# Nanobody variants against a Bacillota metal-binding protein

Target, a metal-binding protein from Bacillota: MWHYKRKNTGERKMDFIEEAKKLGFSDAAVMKTDKLVFVPEYRVFCEENACGNYDKNPACPPESGTVEEMKERALGYENTLVLQTTQDRLMDYRKAKLAHNKLTEQFAEKMKECGKTDLLIMSAGPYKHNSCMSAYCVDAQKMADAVGMQCWTNDGKFRYFSQILFRE

Starting nanobody, numbered sequentially along the chain: EVQLVESGGGLVQAGGSLRLFCAASGFTVSNSIMAWLRQAPGKRREWVALITKGGTTTYAKSVKDRFTISRDNAKNTVSLQMNSLKPEDTAIYFCAKLDHDFPVQRISWGQGTQVTVSS

Co-folded model of the target and the binder:
């Protein structure tokens, strides 16, 4: 019997949660994308241009799509990897957000190396070509609750979230 | 230093009304997105109402047409008028300053005020 058998299933099957924590995320979890809660009323955050990107960044509304179009885009992926970093109160928030988004980008590349080549990223604020969770109108507190993470707390810590949506 | 102090909570009968107040210091309420959130015992914290910098208001479906968020820029306060109260509205109500940078990582909270609606 001729055997060149790579341990392909073991070698290509990454424990995304453990590998994300090794990379530097404080927490990581996988959930079904259809368990996300989308709140259309959150679109007012984008329309009021609070972050400055509305109608200026192709990854942001209106060019990125309507609330319904973006929801259906997200629901095209069965799974979402929820990624969190946690910062103490004294951190520069813009620097911390950028660091989170760089980690998310790095981990997306690791997932592609394991054969997950069709990914959708929801970044912490707009980042390169990625739309943020606010543009998708995702309820971050309900997302965090679904995976046992802390989101809106009074403990003085700052938390950033991103998601990498994938098929399987 | 950002500080938010909620007041006006209490015990009220179903069908009654209550007005909550949020006194803000360390920032100007008209320069921020302001919100009310609530947390019932054993439940998730949920948003209730928000008012944008431009004065646009939005509400959770469960409270729409019963609750009204408003602000008083001269007093640097935000309020929540709650009408037609139901036992399901029983919760600790939090005033929040939102930096809209999703996910919302920079929320400043008050300590909350208890609202109890009896049947």
């Amino acid at each position: 019997m001729w055997h060149y058998k790579r341990k392909n299933t073991g070698e290509r099957k990454m424990d995304f949660i453990e590998e994300a924590k090794k990379l530097g995320f404080s927490d990581a979890a996988v959930m079904k994308t259809d368990k996300l809660v989308f709140v259309p009323e959150y679109r007012v955050f984008c329309e009021e241009n609070a972050c400055g990107n509305y109608d200026k960044n192709p990854a942001c509304p209106p060019e990125s799509g309507t609330v319904e179009e973006m929801k259906e885009r997200a629901l095209g992926y069965e799974n979402t990897l929820v990624l969190q970093t946690t910062q103490d109160r004294l951190m520069d928030y813009r620097k911390a957000k950028l660091a989170h988004n760089k980690l998310t980008e790095q981990f997306a590349e690791k997932m592609k190396e394991c054969g997950k080549t069709d990914l959708l990223i929801m970044s912490a604020g707009p980042y390169k070509h990625n739309s943020c969770m606010s543009a998708y109108c995702v309820d971050a507190q309900k997302m965090a609750d679904a995976v046992g993470m802390q989101c809106w707390t009074n403990d003085g810590k700052f938390r950033y979230f991103s998601q990498i949506l994938f098929r399987e | 230093e950002v500080q938010l102090v909620e007041s006006g909570g209490g015990l009220v009968q179903a069908g009654g009304s209550l007005r909550l107040f949020c006194a803000a210091s360390g920032f100007t309420v008209s320069n921020s997105i302001m919100a009310w959130l609530r947390q019932a015992p054993g439940k998730r914290r949920e948003w209730v109402a928000l008012i944008t910098k431009g004065g646009t208001t939005t509400y959770a479906k469960s409270v729409k047409d019963r609750f009204t968020i408003s602000r008083d820029n001269a007093k640097n306060t935000v309020s929540l008028q709650m009408n037609s109260l139901k036992p399901e509205d029983t919760a600790i109500y939090f005033c929040a300053k939102l930096d809209h940078d999703f996910p919302v990582q920079r929320i400043s909270w008050g300590q909350g005020t208890q609202v109890t609606v009896s049947s």

All structures and binding outcomes here are computed predictions, not assay measurements.

## 1. T58R/H100R

Q: Is T58R/H100R a neutral change as far as binding goes?

A: No, it is predicted to be beneficial, and this variant becomes the baseline. In CDR2, R58 keeps threonine's contact with target E41 and also reaches target V44. In CDR3, H100 rests against target A50, whereas R100 sits near the like-charged target R94. The added reach at position 58 looks the likelier benefit, but neither mutation is tested alone.

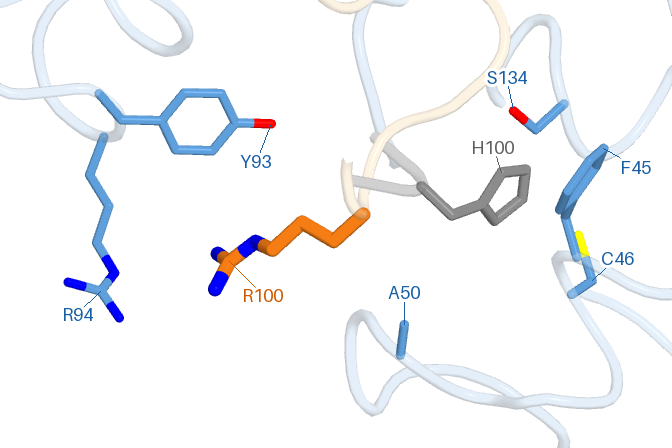
H100R near target A50, Y93 and R94, with the old side chain gray, the new one orange and target residues blue. Only one of the repeated predictions is pictured each time, with dashes for its possible hydrogen bonds; only those that persist from model to model count as bonds in the text.

## 2. K53T

Q: Claim: the K53T variant binds better than the baseline. Agree or disagree?

A: Agree; predicted binding is far better, and K53T is carried forward. The CDR2 lysine only grazes target E48, while threonine hydrogen-bonds to it through both backbone and side chain. A short hydroxyl side chain seems to fit this carboxylate better than a long, flexible cation. The pose also shifts: binder F102 moves from target Y42 to target K97 and A124, and binder D101 loses its salt bridge to that lysine.

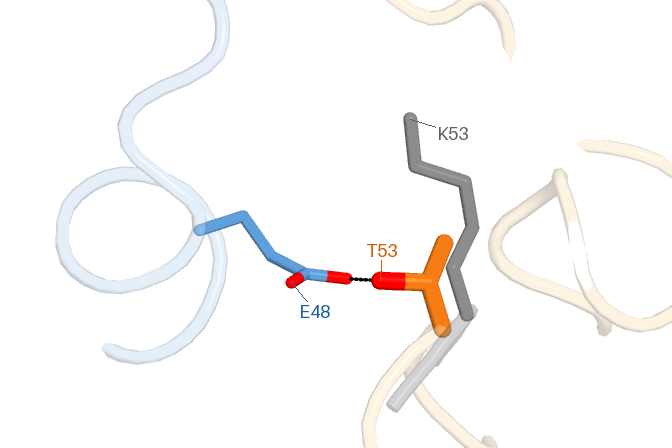
K53T beside target E48.

## 3. D101I

Q: Were the binder to carry D101I, how would it fare relative to the baseline?

A: Far worse, by prediction. In CDR3, D101 lies against target Y93 and hydrogen-bonds to it. Isoleucine's side chain cannot make that bond, a plausible cause, though the variant has no reliable pose to confirm it.

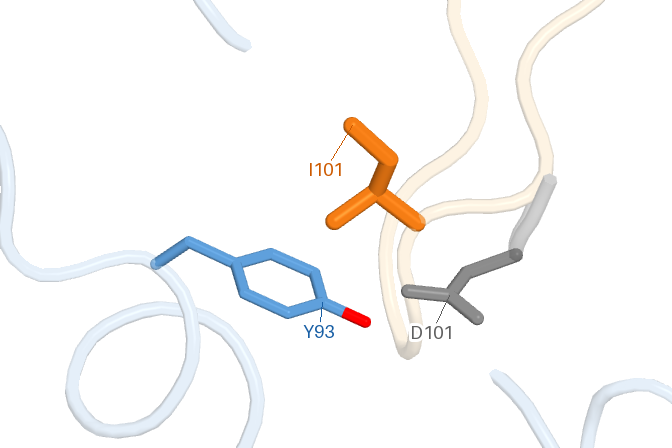
D101I laid onto the earlier design's pose, beside target Y93.

## 4. Y59N

Q: Is Y59N neutral for binding?

A: Yes, the prediction is about the same, so the baseline stands. Both tyrosine and asparagine at this CDR2 position merely brush target E41, apparently leaving little to gain or lose.

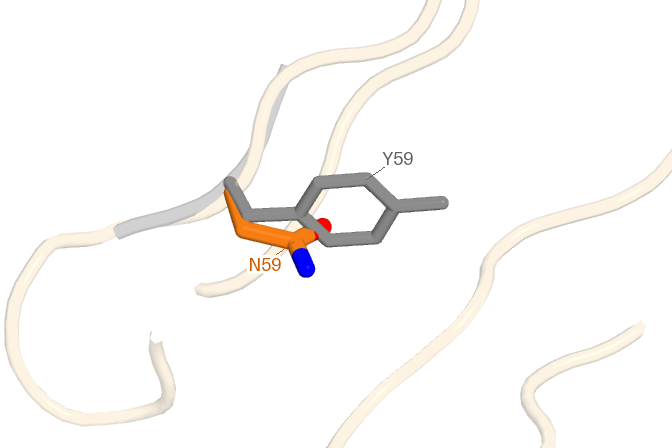
Y59N, with no target residue close enough to be drawn.

## 5. R58K/R100D

Q: Claim: R58K/R100D makes a better binder than the baseline. Agree or disagree?

A: Disagree; modelled binding is far worse. In CDR2, K58 holds target E41 but loses V44. In CDR3, D100 touches target A50, as arginine does in the current baseline, but binder F102 and V104 lose target A124 and M133, respectively. An acid might seem suited to the nearby target R94, yet lost packing may outweigh any such benefit. Either mutation could be responsible.

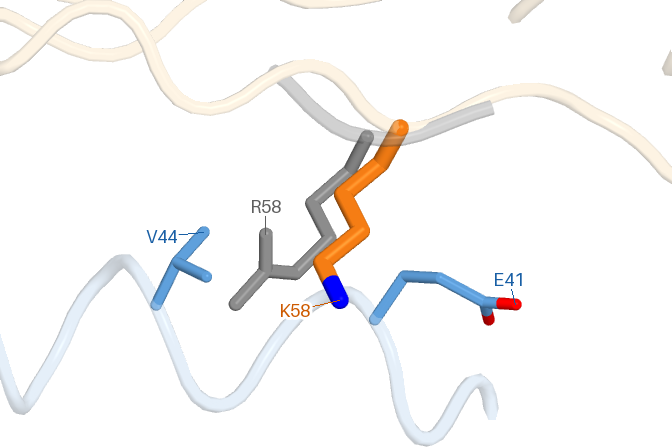
R58K beside target E41 and V44.

## 6. L50I/D101S

Q: How would a binder carrying L50I/D101S compare with the baseline?

A: It is expected to bind far worse. In a shifted pose, CDR2 position 50 trades the aromatic ring of target F45 for target E48, a poorer partner for a hydrophobic side chain. In CDR3, S101 loses the hydrogen bond to target Y93 and finds no lasting replacement. This fits a need for aspartate, as D101I suggests, although L50I may share the blame.

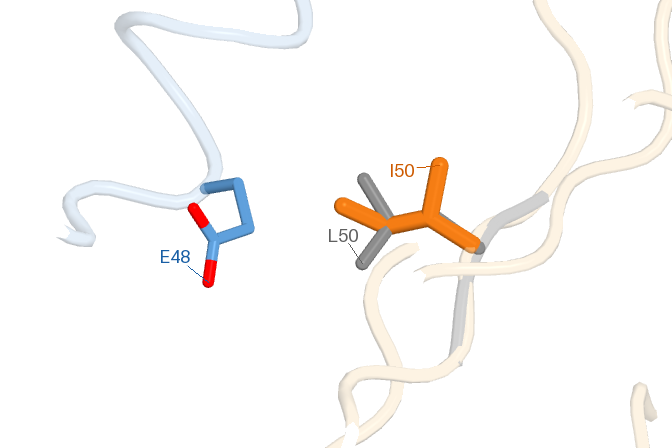
L50I near target E48, with the old binder laid onto the new pose.

## 7. I107F

Q: Does I107F leave binding unchanged?

A: No, it is predicted to be strongly detrimental. Both side chains at this CDR3 position lie against target W152. Nearby, however, binder P103 loses target F45, and binder V104 loses both target Y42 and its backbone hydrogen bond to target W152. Despite some new contacts elsewhere, the bulkier ring probably disturbs the loop's fit.

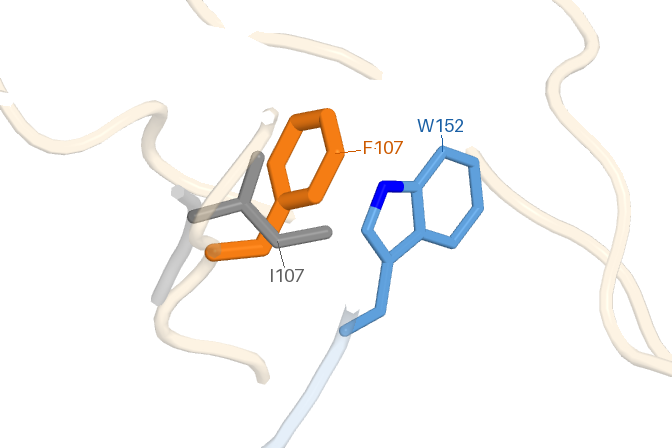
I107F beside target W152.

## 8. T52R/I107M

Q: Claim: the T52R/I107M variant outperforms the baseline. Agree or disagree?

A: Disagree; computed binding is far worse. In CDR2, T52 nestles against target V44 and E48, whereas arginine forms a salt bridge with E48. In CDR3, position 107 leaves target W152 for F45. The pose shifts, and binder L37 also loses target W152. The new salt bridge apparently cannot compensate for the rearrangement, which either mutation might cause.

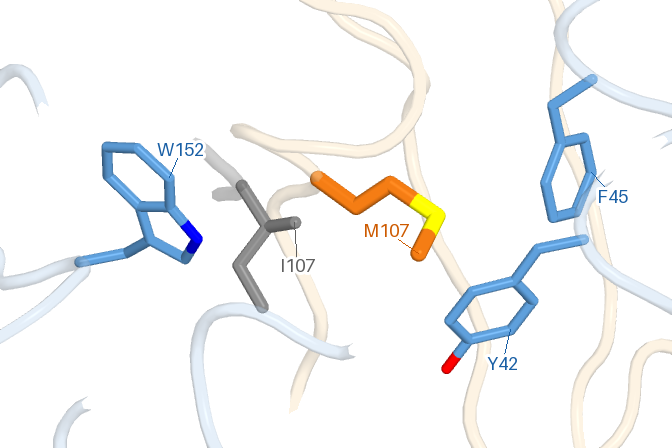
I107M among target Y42, F45 and W152.

## 9. V104L/Q105I

Q: Were the binder to carry V104L/Q105I, how would it fare?

A: The prediction is far worse than for the baseline. In CDR3, V104 contacts target Y42, F45, M133 and A140, and its backbone hydrogen-bonds to target W152. Binder Q105 lies against target M133 and F161. A larger leucine or a branched isoleucine may crowd this hydrophobic patch, but without a dependable pose that remains a guess.

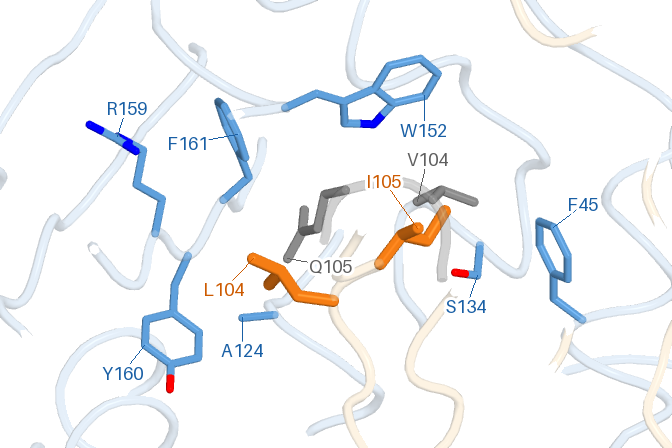
V104L/Q105I laid onto the earlier design's pose, near target F45, W152 and F161.

## 10. P103Q

Q: Is P103Q a neutral mutation?

A: Yes, it is predicted to be roughly neutral and is not kept. The CDR3 proline rests on target F45. Glutamine, in a shifted pose, meets target M133, S134 and A140 and hydrogen-bonds to the backbone of target V138. Meanwhile binder F102 loses target K97, A124 and Y160, so gains and losses may cancel.

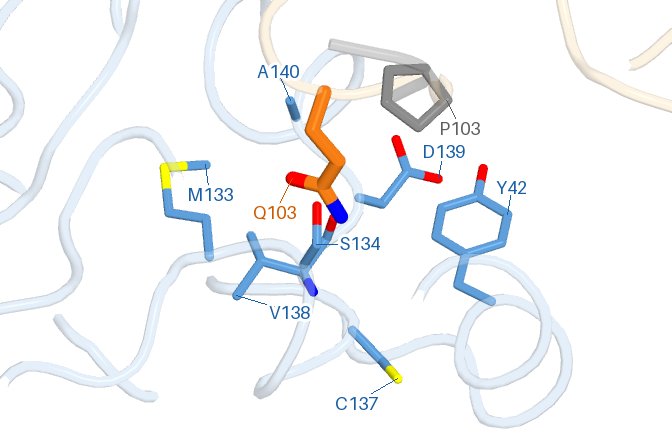
P103Q near target M133, S134, V138 and A140, with the old binder laid onto the new pose.

## 11. P103D/R106G

Q: Claim: P103D/R106G improves on the baseline. Agree or disagree?

A: Disagree; predicted binding is far worse. In the baseline's CDR3, P103 touches target F45 and R106 hydrogen-bonds to the backbone of target R159. Aspartate may bring charge into a largely nonpolar patch, while glycine removes a side chain and may loosen the loop. The variant cannot be placed reliably, so both explanations are tentative.

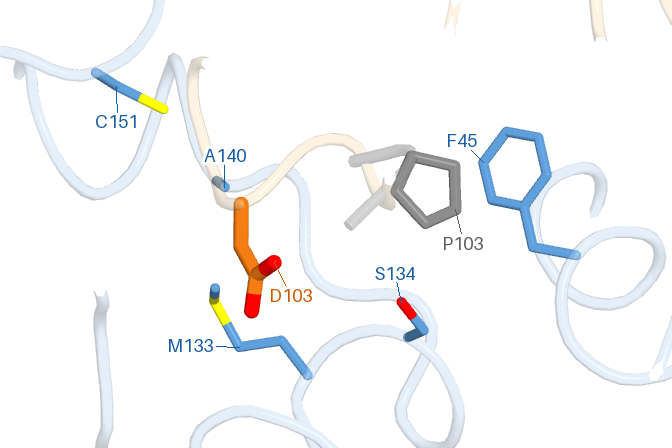
P103D laid onto the earlier design's pose, near target F45, M133 and A140.

## 12. I33S/G54K

Q: With I33S/G54K, how would the binder fare against the baseline?

A: It is expected to bind better, and it becomes the new baseline. In CDR1, S33 gives up isoleucine's packing against target F45 and E48, only skimming the ring. In CDR2, K54 lies against target E48 and makes a backbone hydrogen bond to it, where glycine hardly makes contact. That firmer hold may explain the gain, though the mutations are not separated. Binder Q105 also trades target M133 and F161 for A140.

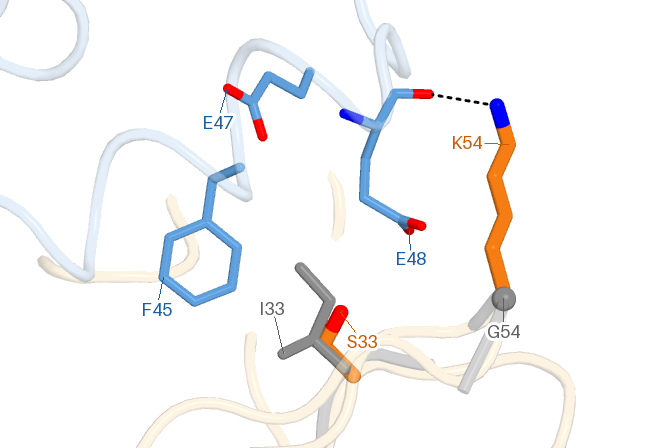
I33S/G54K near target F45, E47 and E48.

## 13. T56M

Q: Is T56M neutral as far as binding goes?

A: Yes, computed binding is about equal, and T56 stays. The CDR2 threonine scarcely reaches target V44, while methionine settles against target V44 and E48. The contacts do not explain why the added packing brings no gain.

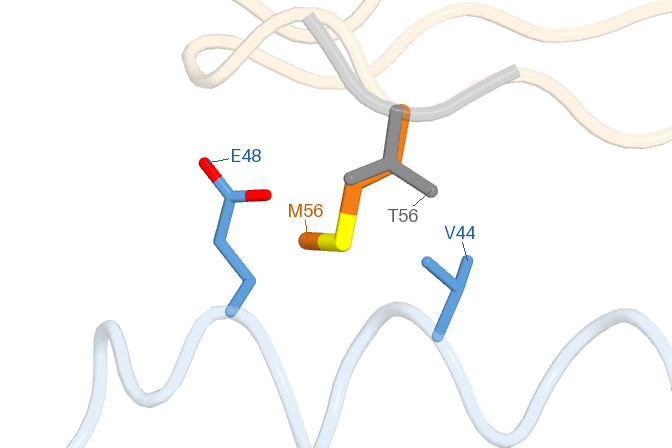
T56M beside target V44 and E48.

## 14. R100Y/F102L

Q: Claim: the R100Y/F102L variant binds better than the baseline. Agree or disagree?

A: Disagree; it is predicted to bind far worse. In CDR3, R100 hydrogen-bonds to the backbone of target A50, whereas tyrosine only brushes target Y93. Binder F102 packs against target K97, A124 and Y160, but leucine keeps no stable contact. Either loss could outweigh relieving the like-charge pairing with target R94.

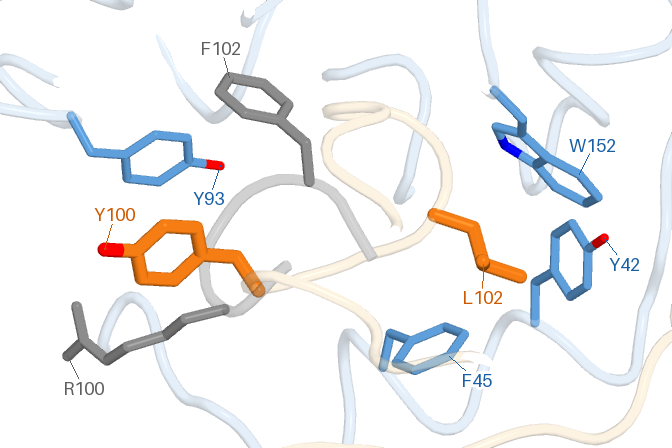
R100Y/F102L near target Y42, F45, Y93 and W152, with the old binder laid onto the new pose.

## 15. T53R/P103F

Q: Were the binder to carry T53R/P103F, how would it compare with the baseline?

A: Worse, by prediction, so neither mutation is kept. In CDR2, R53 loses threonine's hydrogen bonds to target E48 and only grazes it, as lysine does. In CDR3, F103 leaves target F45 for M133, S134, V138 and A140. The pose shifts, with binder D101 losing its packing against target Y93 and binder F102 losing target K97 and A124. Since P103Q makes a similar move at little cost, T53R is the likelier cause.

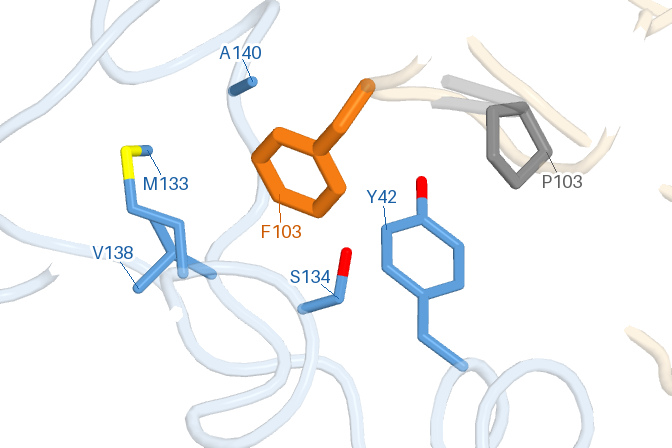
P103F near target M133, S134, V138 and A140, with the old binder laid onto the new pose.

## What this target wants from a binder

The best design carries I33S/K53T/G54K/T58R/H100R. It has a confidently modelled interface and is predicted to bind far better than the start.

Its sequence: EVQLVESGGGLVQAGGSLRLFCAASGFTVSNSSMAWLRQAPGKRREWVALITTKGTTRYAKSVKDRFTISRDNAKNTVSLQMNSLKPEDTAIYFCAKLDRDFPVQRISWGQGTQVTVSS

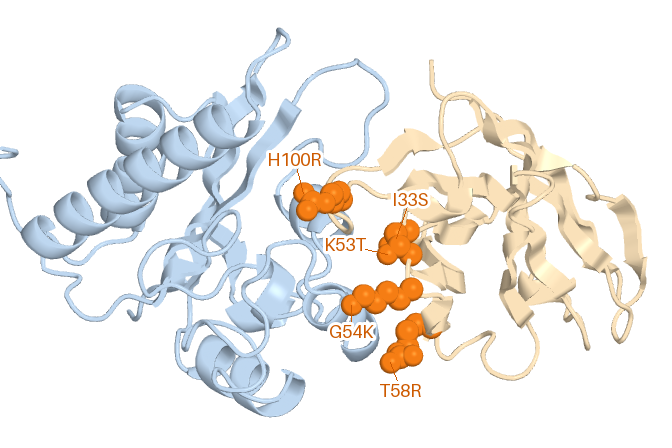
The final complex, with the target pale blue, the binder pale orange and side chains that differ from the start as orange spheres.

In CDR2, the predictions favor hydrogen bonds to target E48 from binder T52, T53 and the backbone of K54. Threonine at 53 is the clearest single gain. Binder R58 spans target E41 and V44.

In CDR3, they favor aspartate at 101 against target Y93 and isoleucine at 107 against target W152. Paired mutations also point, less firmly, to arginine at 100, an aromatic ring at 102 and a compact valine at 104.

Hydrophobic packing supports both loops, with binder L50 and L98 on target F45 and framework L37 and W109 on target W152. Framework W47 covers target V39, E41 and Y42, and binder R44 forms a salt bridge with target D145. Of these binder positions, only 50 is varied.

Binder positions 56, 59 and 103 tolerate the single mutations tried. The predictions disfavor long cations at 53, replacing D101 and placing phenylalanine at 107, and they do not reward new contacts that come at the expense of CDR3's existing fit.